Mutating an antibody Fv against a DUF1801 protein

The target is a DUF1801 domain-containing protein from Synechococcus sp.: MLEMMTASKQQQEIEQEQVRQEVLTWLNKEYNEVLKSGNIAPEGCWIEIAKCHNRKGLFQVFYRSNQAIFDGKKRKYIGMRNSPKHHQAITAIDRRDYLHSLSIQIKEIQNV

The starting Fv, numbered sequentially along VH and VL, is: VH: QVQLVQSGAEVKKPGASVKVSCKASGYTFPKYFFNWVRQAPGQGLEWMGLINTKSGETNYAQKLQGRVTMTTDTSTSTAYMELRSLRSDDTAVYYCARGNFFQSLDYWGQGTLVTVSS VL: DIQMTQSPSSLSASVGDRVTITCKASQNTLFLAGWYQQKPGKAPKRLIYSADKLDSGVPSRFSGSGSGTEFTLTISNLQPEDFATYYCQQGNPRSTTFGQGTKLEIK

Computed backbone of the complex, before any changes:
Amino acid sequence: MLEMMTASKQQQEIEQEQVRQEVLTWLNKEYNEVLKSGNIAPEGCWIEIAKCHNRKGLFQVFYRSNQAIFDGKKRKYIGMRNSPKHHQAITAIDRRDYLHSLSIQIKEIQNV
Amino acid sequence: QVQLVQSGAEVKKPGASVKVSCKASGYTFPKYFFNWVRQAPGQGLEWMGLINTKSGETNYAQKLQGRVTMTTDTSTSTAYMELRSLRSDDTAVYYCARGNFFQSLDYWGQGTLVTVSS
Amino acid sequence: DIQMTQSPSSLSASVGDRVTITCKASQNTLFLAGWYQQKPGKAPKRLIYSADKLDSGVPSRFSGSGSGTEFTLTISNLQPEDFATYYCQQGNPRSTTFGQGTKLEIK
Repeated sequence: MLEMMTASKQQQEIEQEQVRQEVLTWLNKEYNEVLKSGNIAPEGCWIEIAKCHNRKGLFQVFYRSNQAIFDGKKRKYIGMRNSPKHHQAITAIDRRDYLHSLSIQIKEIQNV
Repeated sequence: QVQLVQSGAEVKKPGASVKVSCKASGYTFPKYFFNWVRQAPGQGLEWMGLINTKSGETNYAQKLQGRVTMTTDTSTSTAYMELRSLRSDDTAVYYCARGNFFQSLDYWGQGTLVTVSS
Repeated sequence: DIQMTQSPSSLSASVGDRVTITCKASQNTLFLAGWYQQKPGKAPKRLIYSADKLDSGVPSRFSGSGSGTEFTLTISNLQPEDFATYYCQQGNPRSTTFGQGTKLEIK
């Protein structure tokens, strides 16, 4: 009875460690694939959409930051709303935020 | 923003199959895991399985192994769950939910009622 | 498989109360998933992830704690909109499990 419980706990620990290593492998692979998949937005910036001088309902798209990270400025013009460059910027923000999420998960799984 | 929209309610007879869809929008697909969770009337949440949307790898709840298939279609950003050999106790609301690598489920579909009756 | 046992199964409380819901795992959990709120006819909503991290937009009167085999959800200053069913979850990708639920009712 007692020996069976000890062996069962040892088996549970082996299985948990296998799952932990499997998840860590998945995370590292995903992280590296995202790094290679395209542009990554700078840290601390977001997309701002601004009206284009009240004409034709046109909107401009910028990277915006609280820090002067764009050649000494807090804004960088990207393009018009719904342009290819606007979509590229959305994807670059998405990559940055996803990599951040993955890095947090990697740190959490390493500390268990 | 992130939305998961599921197919409509279904009524099935015992022995039939059902395939529920879950269309994702508001983020770049494929990524994350899709989990399927069902809830029988008046009951709690029951995990059915998950799919890694990028690799296509699946893990199914042991009690459903052999009866369930989960797939994705990257071109339509849609996940699918098919449950075969339906029984009356498969009557439930079926949810899709997006999960990270720890299967924390941040966004859920609206649910799909599947009724199995003779 | 890891079993998740919630207590209590149901709970009556008044607006303004502080309530605590406990979830016990049958073994140490590697993956601390979280706590979910569900109202009748609605999908579950995540409140807490990684045991103690509050999801965006969730009021600060909700808090989570715990590790290993015991986890708690605490709701302070209970509001009318908090009367719902609550589920804990552990997120092992081979076999994710939910607790059986705790129904929180107005007294």

Every structure and outcome here is a model's prediction, not an experimental result.

With VH T28S, K31F, F33Y and F101P, the Fv is predicted to bind better. In CDR-H1, VH F31 trades a salt bridge to target D94 for packing against target V34, T91, D94, R95 and Y98, a patch that plausibly suits a ring. VH S28 keeps hydrogen bonding to target D94, and the new hydroxyl of VH Y33 can explain its bond to target W26. In CDR-H3, VH P101 covers less surface but retains a backbone bond to target Q105. This mutant becomes the working design.

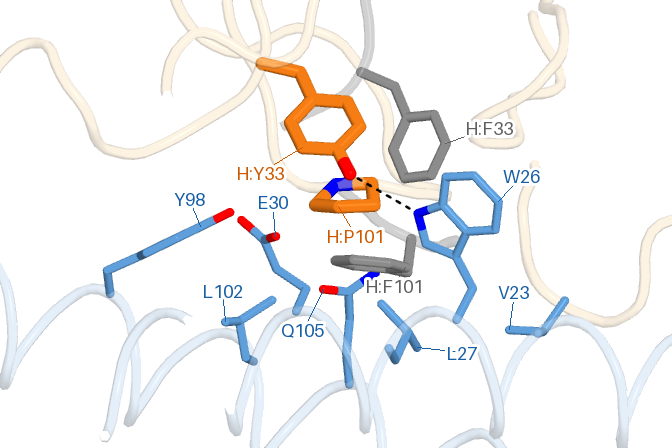
VH F101P and F33Y near target W26, L27 and Q105, with old side chains gray, new ones orange and target residues blue. The close-ups each come from a single predicted structure, whose polar contacts are dashed; a bond that most other predictions lack is treated as absent in the text.

In the presence of VH S28H, N100G and P101R and VL L30T, predicted binding is greatly diminished. No reliable structure emerges. Glycine cannot make the side-chain bonds that VH N100 apparently offers target S101 and Q105, and losing the neighboring proline may loosen CDR-H3.

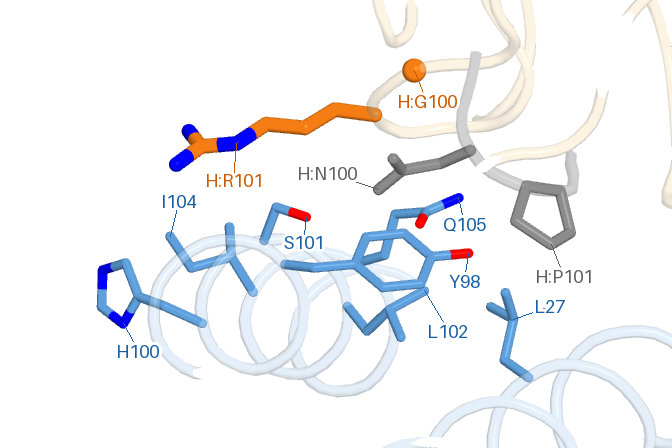
VH P101R and N100G, laid onto the earlier pose, near target L27, S101 and Q105.

The mutant carrying VH S28D, F31L and Y33N and VL F31Y is expected to underperform the working design by far. Its placement is uncertain, but aspartate at VH 28 could repel target D94, which the serine hydrogen bonds to, and CDR-H1 loses two rings that engage the target.

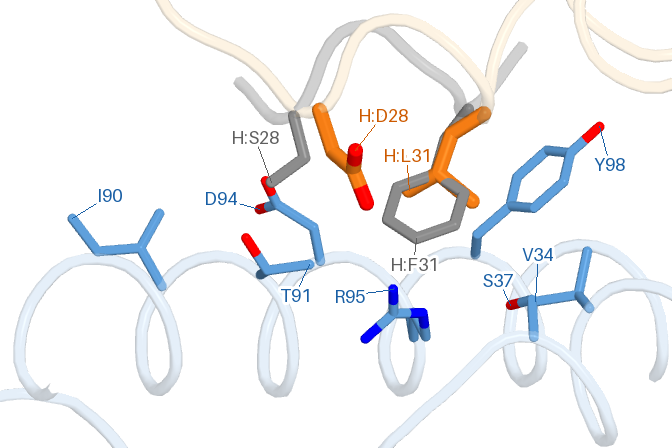
VH F31L and S28D near target T91, D94 and Y98.

As for VH N100D and S104T with VL A33V, the Fv ends up with better predicted binding. None of the new residues touches the target steadily, and VH D100 gives up hydrogen bonds to target S101 and Q105. However, VH P101 now rests against target Y98 and S101, and VH Y33 against target E30, so the benefit may come indirectly from CDR-H3 resettling. All three mutations are carried forward.

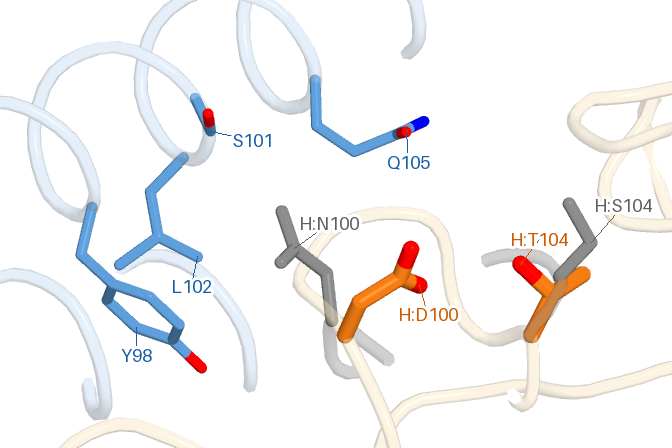
VH N100D and S104T with target Y98, S101 and Q105.

With VH F29S and P30L and VL L32N present, modelled binding falls sharply. In CDR-L1, polar asparagine loses the leucine's hydrophobic contact with target V23. Neither VH position has a steady partner before or after, but both may shape CDR-H1, since VH S28 loses a hydrogen bond to target D94.

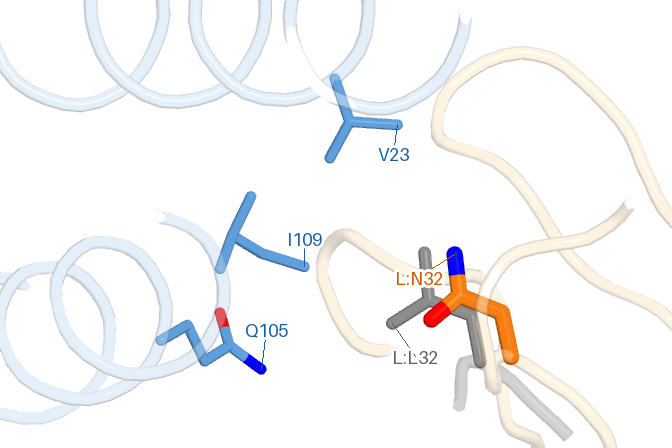
VL L32N near target V23, Q105 and I109.

Carrying VH N52K, E57K, F102T and Q103L, the Fv is predicted to outperform the working design. In CDR-H2, VH K52 turns a marginal position into one that lies against target W26 and pairs its positive charge with target E30, while VH K57 gives up contact with target W26 and a salt bridge to target K29. In CDR-H3, VH T102 largely withdraws from target S101 and Q105, and VH L103 gains hydrophobic contact with target V23. The four enter the working design together.

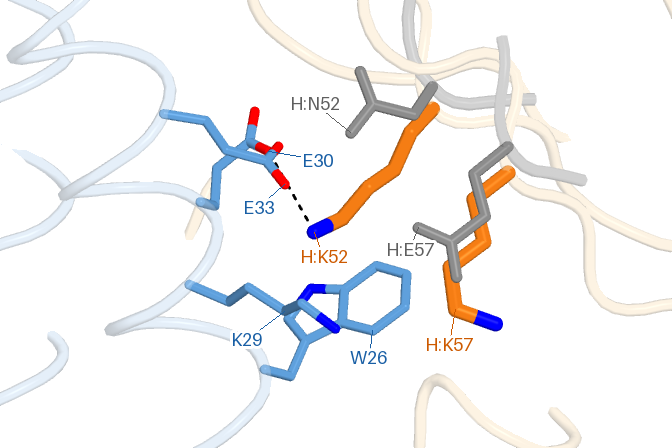
VH N52K and E57K near target W26, K29 and E30.

With VH Y32I and K52I and VL P93M, computed binding ends up far worse. VH I52 cannot form the salt bridge to target E30 and only grazes target W26. VH I32 still meets target Y98 but without the backbone hydrogen bond, while VL M93 in CDR-L3 stays on target W26.

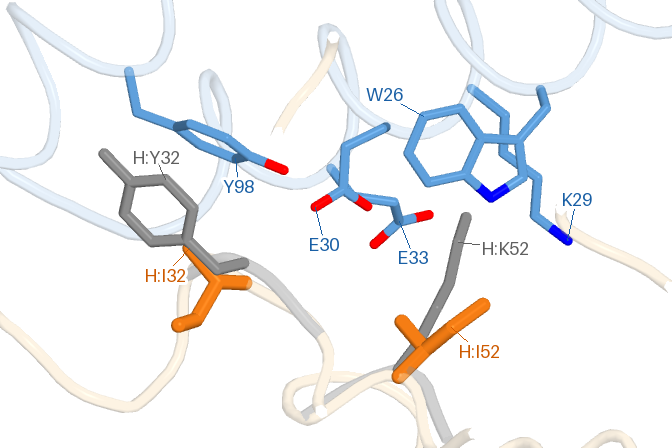
VH K52I and Y32I near target W26, E30 and Y98.

In the presence of VH S28F and L50R and VL L30S and P93N, predicted binding is much weaker. The complex cannot be modelled with confidence. Polar groups replace nonpolar ones facing target W26, and serine is probably too short to span target Q16, V19, R20 and I109 as VL L30 does.

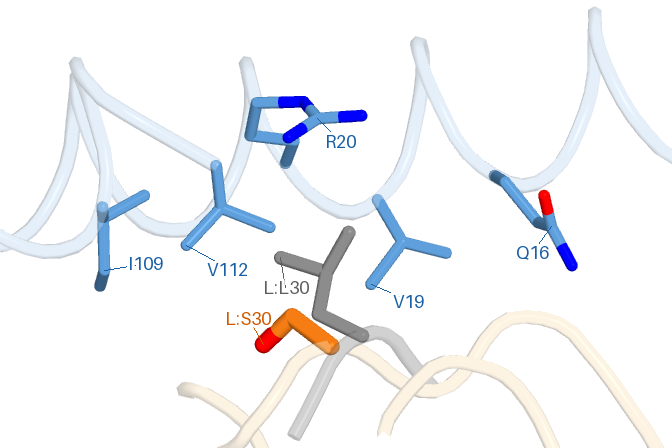
VL L30S near target Q16, V19, R20 and I109.

The mutant with VH Y27S, F31R and T102Q and VL P93N falls far behind in predicted binding. VH R31 loses the phenylalanine's whole patch, perhaps repelled by target R95, and VH S28 loosens its hold on target D94. VH S27 picks up target I90, while the other two positions change little in their contacts.

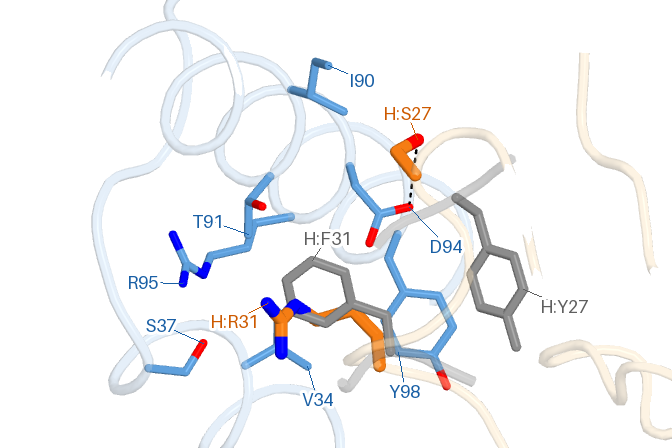
VH F31R and Y27S near target I90, D94 and R95.

As for VH K52I with VL N28T, F31S and N92D, the Fv is expected to bind far worse. It shifts on the target, and VH 52 again loses its salt bridge. VL S31 abandons the ring's contacts with target E108, I109 and V112. VL D92 loses the hydrogen bond to target E22, possibly through charge repulsion, although VL T28 gains one to target E15.

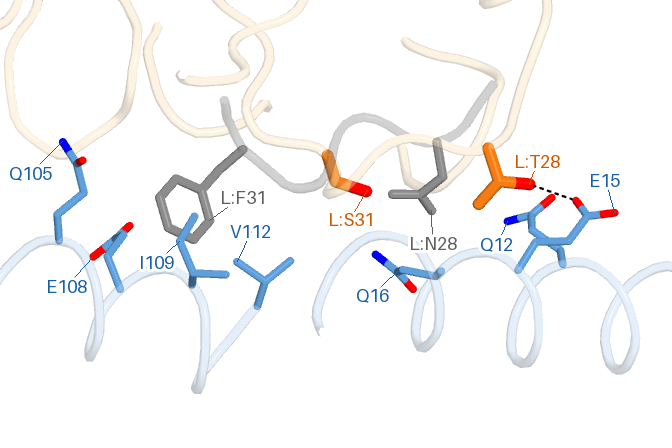
VL N28T and F31S with target E15, Q16, E108 and I109.

With VH Y32L and T102A and VL F31L and L32V present, modelled binding is diminished. VH L32 lets go of target Y98, while VH 102 remains marginal. In CDR-L1, VL L31 keeps only target V112, and VL V32 no longer sits firmly against target V23 or I109. The smaller side chains seem to lack reach.

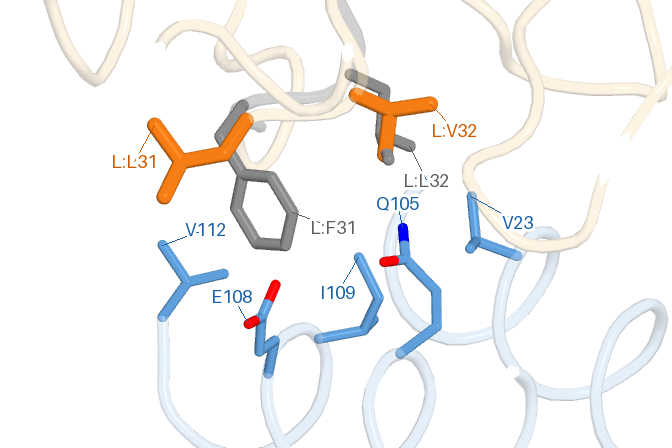
VL F31L and L32V near target V23, I109 and V112.

Carrying VH F31Q and L103T and VL F31L and R94K, the Fv is predicted to underperform greatly. VH Q31 retains only target R95, VH T103 leaves target V23, and VL L31 again holds only target V112. Though still positive, VL K94 does not reproduce the arginine's salt bridge to target E22.

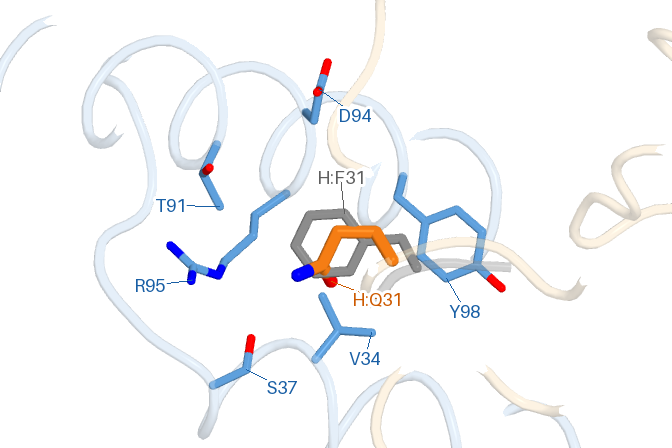
VH F31Q near target V34, R95 and Y98.

With VH Y27F, Y32F, L50T and P101G, predicted binding ends up far worse. VH T50 loses target W26, and VH G101 exchanges packing on target Y98, S101 and L102 for a backbone bond to target Q105, probably making the loop more flexible too. VH F32 touches target Y98 without the hydrogen bond, and VH 27 stays peripheral.

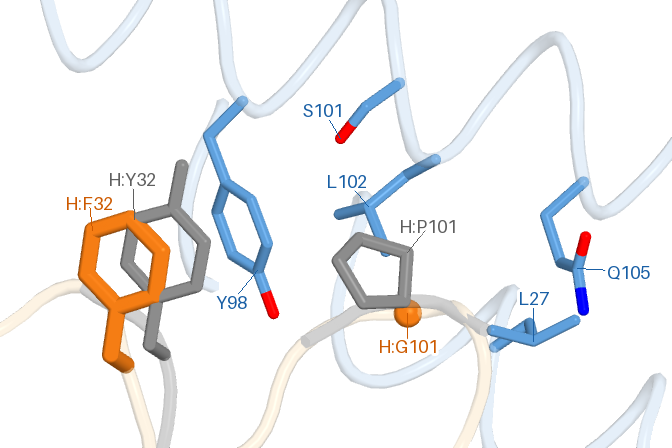
VH P101G and Y32F near target Y98, S101 and Q105.

In the presence of VH Y32A and T102H and VL P93M, computed binding is reduced. VH H102 gains a hydrogen bond to target Q105, and VL M93 extends from target W26 onto target E22 and V23. VH A32, however, loses target Y98, which may outweigh those additions.

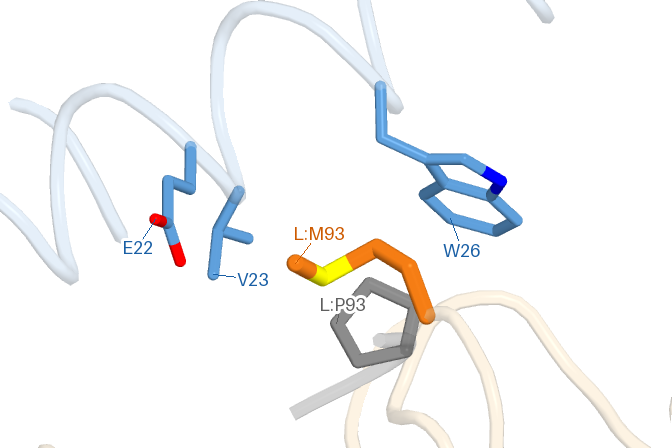
VL P93M near target E22, V23 and W26.

The mutant bearing VH T102Y and VL N28R and P93K is expected to trail the working design by far. The local contacts do not explain this: VH Y102 settles against target S101 and Q105, VL R28 adds a hydrogen bond to target Q16, and VL K93 keeps target W26. The cost may lie elsewhere, as VH F31, Y32 and L50 each lose an interaction.

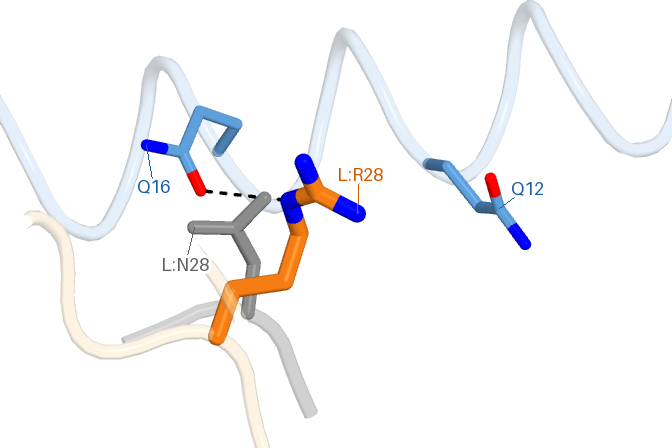
VL N28R near target Q12 and Q16.

As for VH Y32W and T102V with VL L30N, predicted binding is far worse. VL N30 keeps target R20 and I109 but loses target Q16 and V19. VH W32 lacks the hydrogen bond to target Y98. Although VH V102 meets target Q105, the Fv moves, and VH L50 and K52 stop packing against target W26.

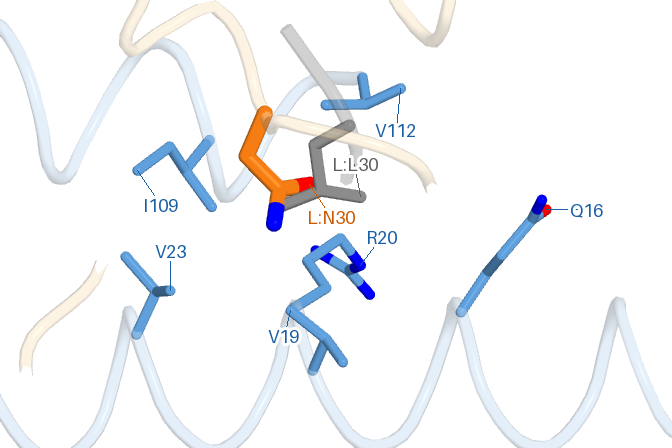
VL L30N near target Q16, V19, R20 and I109.

With VH F31Y and VL F31L and S50Y present, modelled binding weakens. VH Y31 hydrogen bonds to target S37 and R95 but loses target T91 and D94. In CDR-L2, VL Y50 gains target Q105 and E108, while VL L31 once more gives up target E108 and I109. The new contacts apparently fail to repay the lost packing.

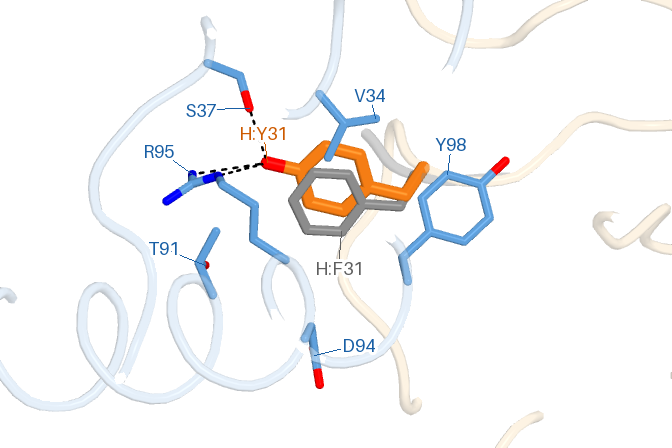
VH F31Y near target S37, T91, D94 and R95.

Carrying VH F31P and Y32F and VL S50P, the Fv is predicted to fall far short of the working design. No dependable pose is found. Proline removes the VH 31 ring from its patch around target R95, and its constrained backbone may distort both CDR-H1 and CDR-L2.

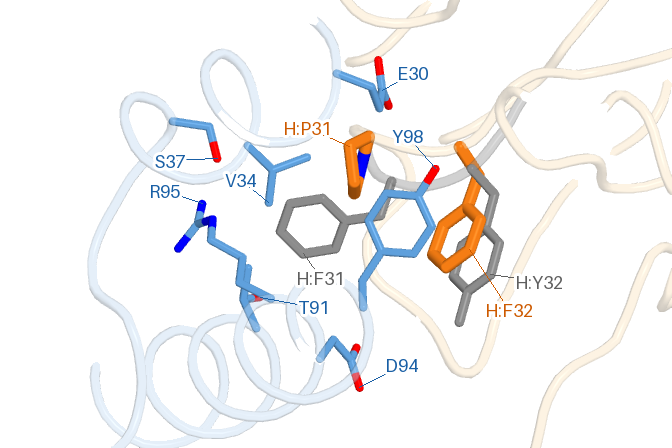
VH F31P and Y32F near target V34, R95 and Y98.

The best design, predicted to bind far better than the start, combines VH T28S, K31F, F33Y, N52K, E57K, N100D, F101P, F102T, Q103L and S104T with VL A33V: VH: QVQLVQSGAEVKKPGASVKVSCKASGYSFPFYYFNWVRQAPGQGLEWMGLIKTKSGKTNYAQKLQGRVTMTTDTSTSTAYMELRSLRSDDTAVYYCARGDPTLTLDYWGQGTLVTVSS VL: DIQMTQSPSSLSASVGDRVTITCKASQNTLFLVGWYQQKPGKAPKRLIYSADKLDSGVPSRFSGSGSGTEFTLTISNLQPEDFATYYCQQGNPRSTTFGQGTKLEIK

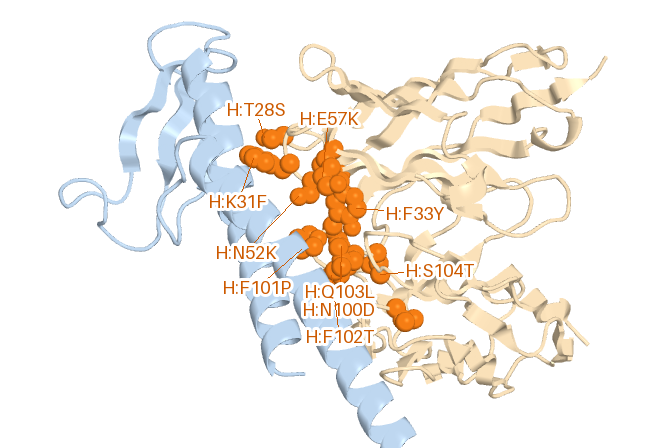
The final complex, with the target pale blue, the Fv pale orange and side chains that differ from the start as orange spheres.

The predictions favor broad nonpolar coverage of the target's helices, supported by a few polar pairs. Because mutations always come in groups, each positional preference is an inference. CDR-H1 does best with a small hydrogen-bonding residue at VH 28 for target D94, phenylalanine at VH 31 for the patch around target R95, and tyrosine at VH 32 for target Y98. Nonpolar VH L50 and VL P93 suit target W26, proline at VH 101 fits against target Y98, S101 and L102, and leucines at VH 103 and VL 32 cover target V23. Bulky, hydrophobic VL L30 and F31 meet the surface around target I109. Acidic target E30 favors lysine at VH 52, and target E22 favors VL N92 and R94.

The predictions disfavor shrinking these hydrophobic side chains or making them polar, placing like charges near target E22, D94 or R95, and giving up established packing for an extra hydrogen bond.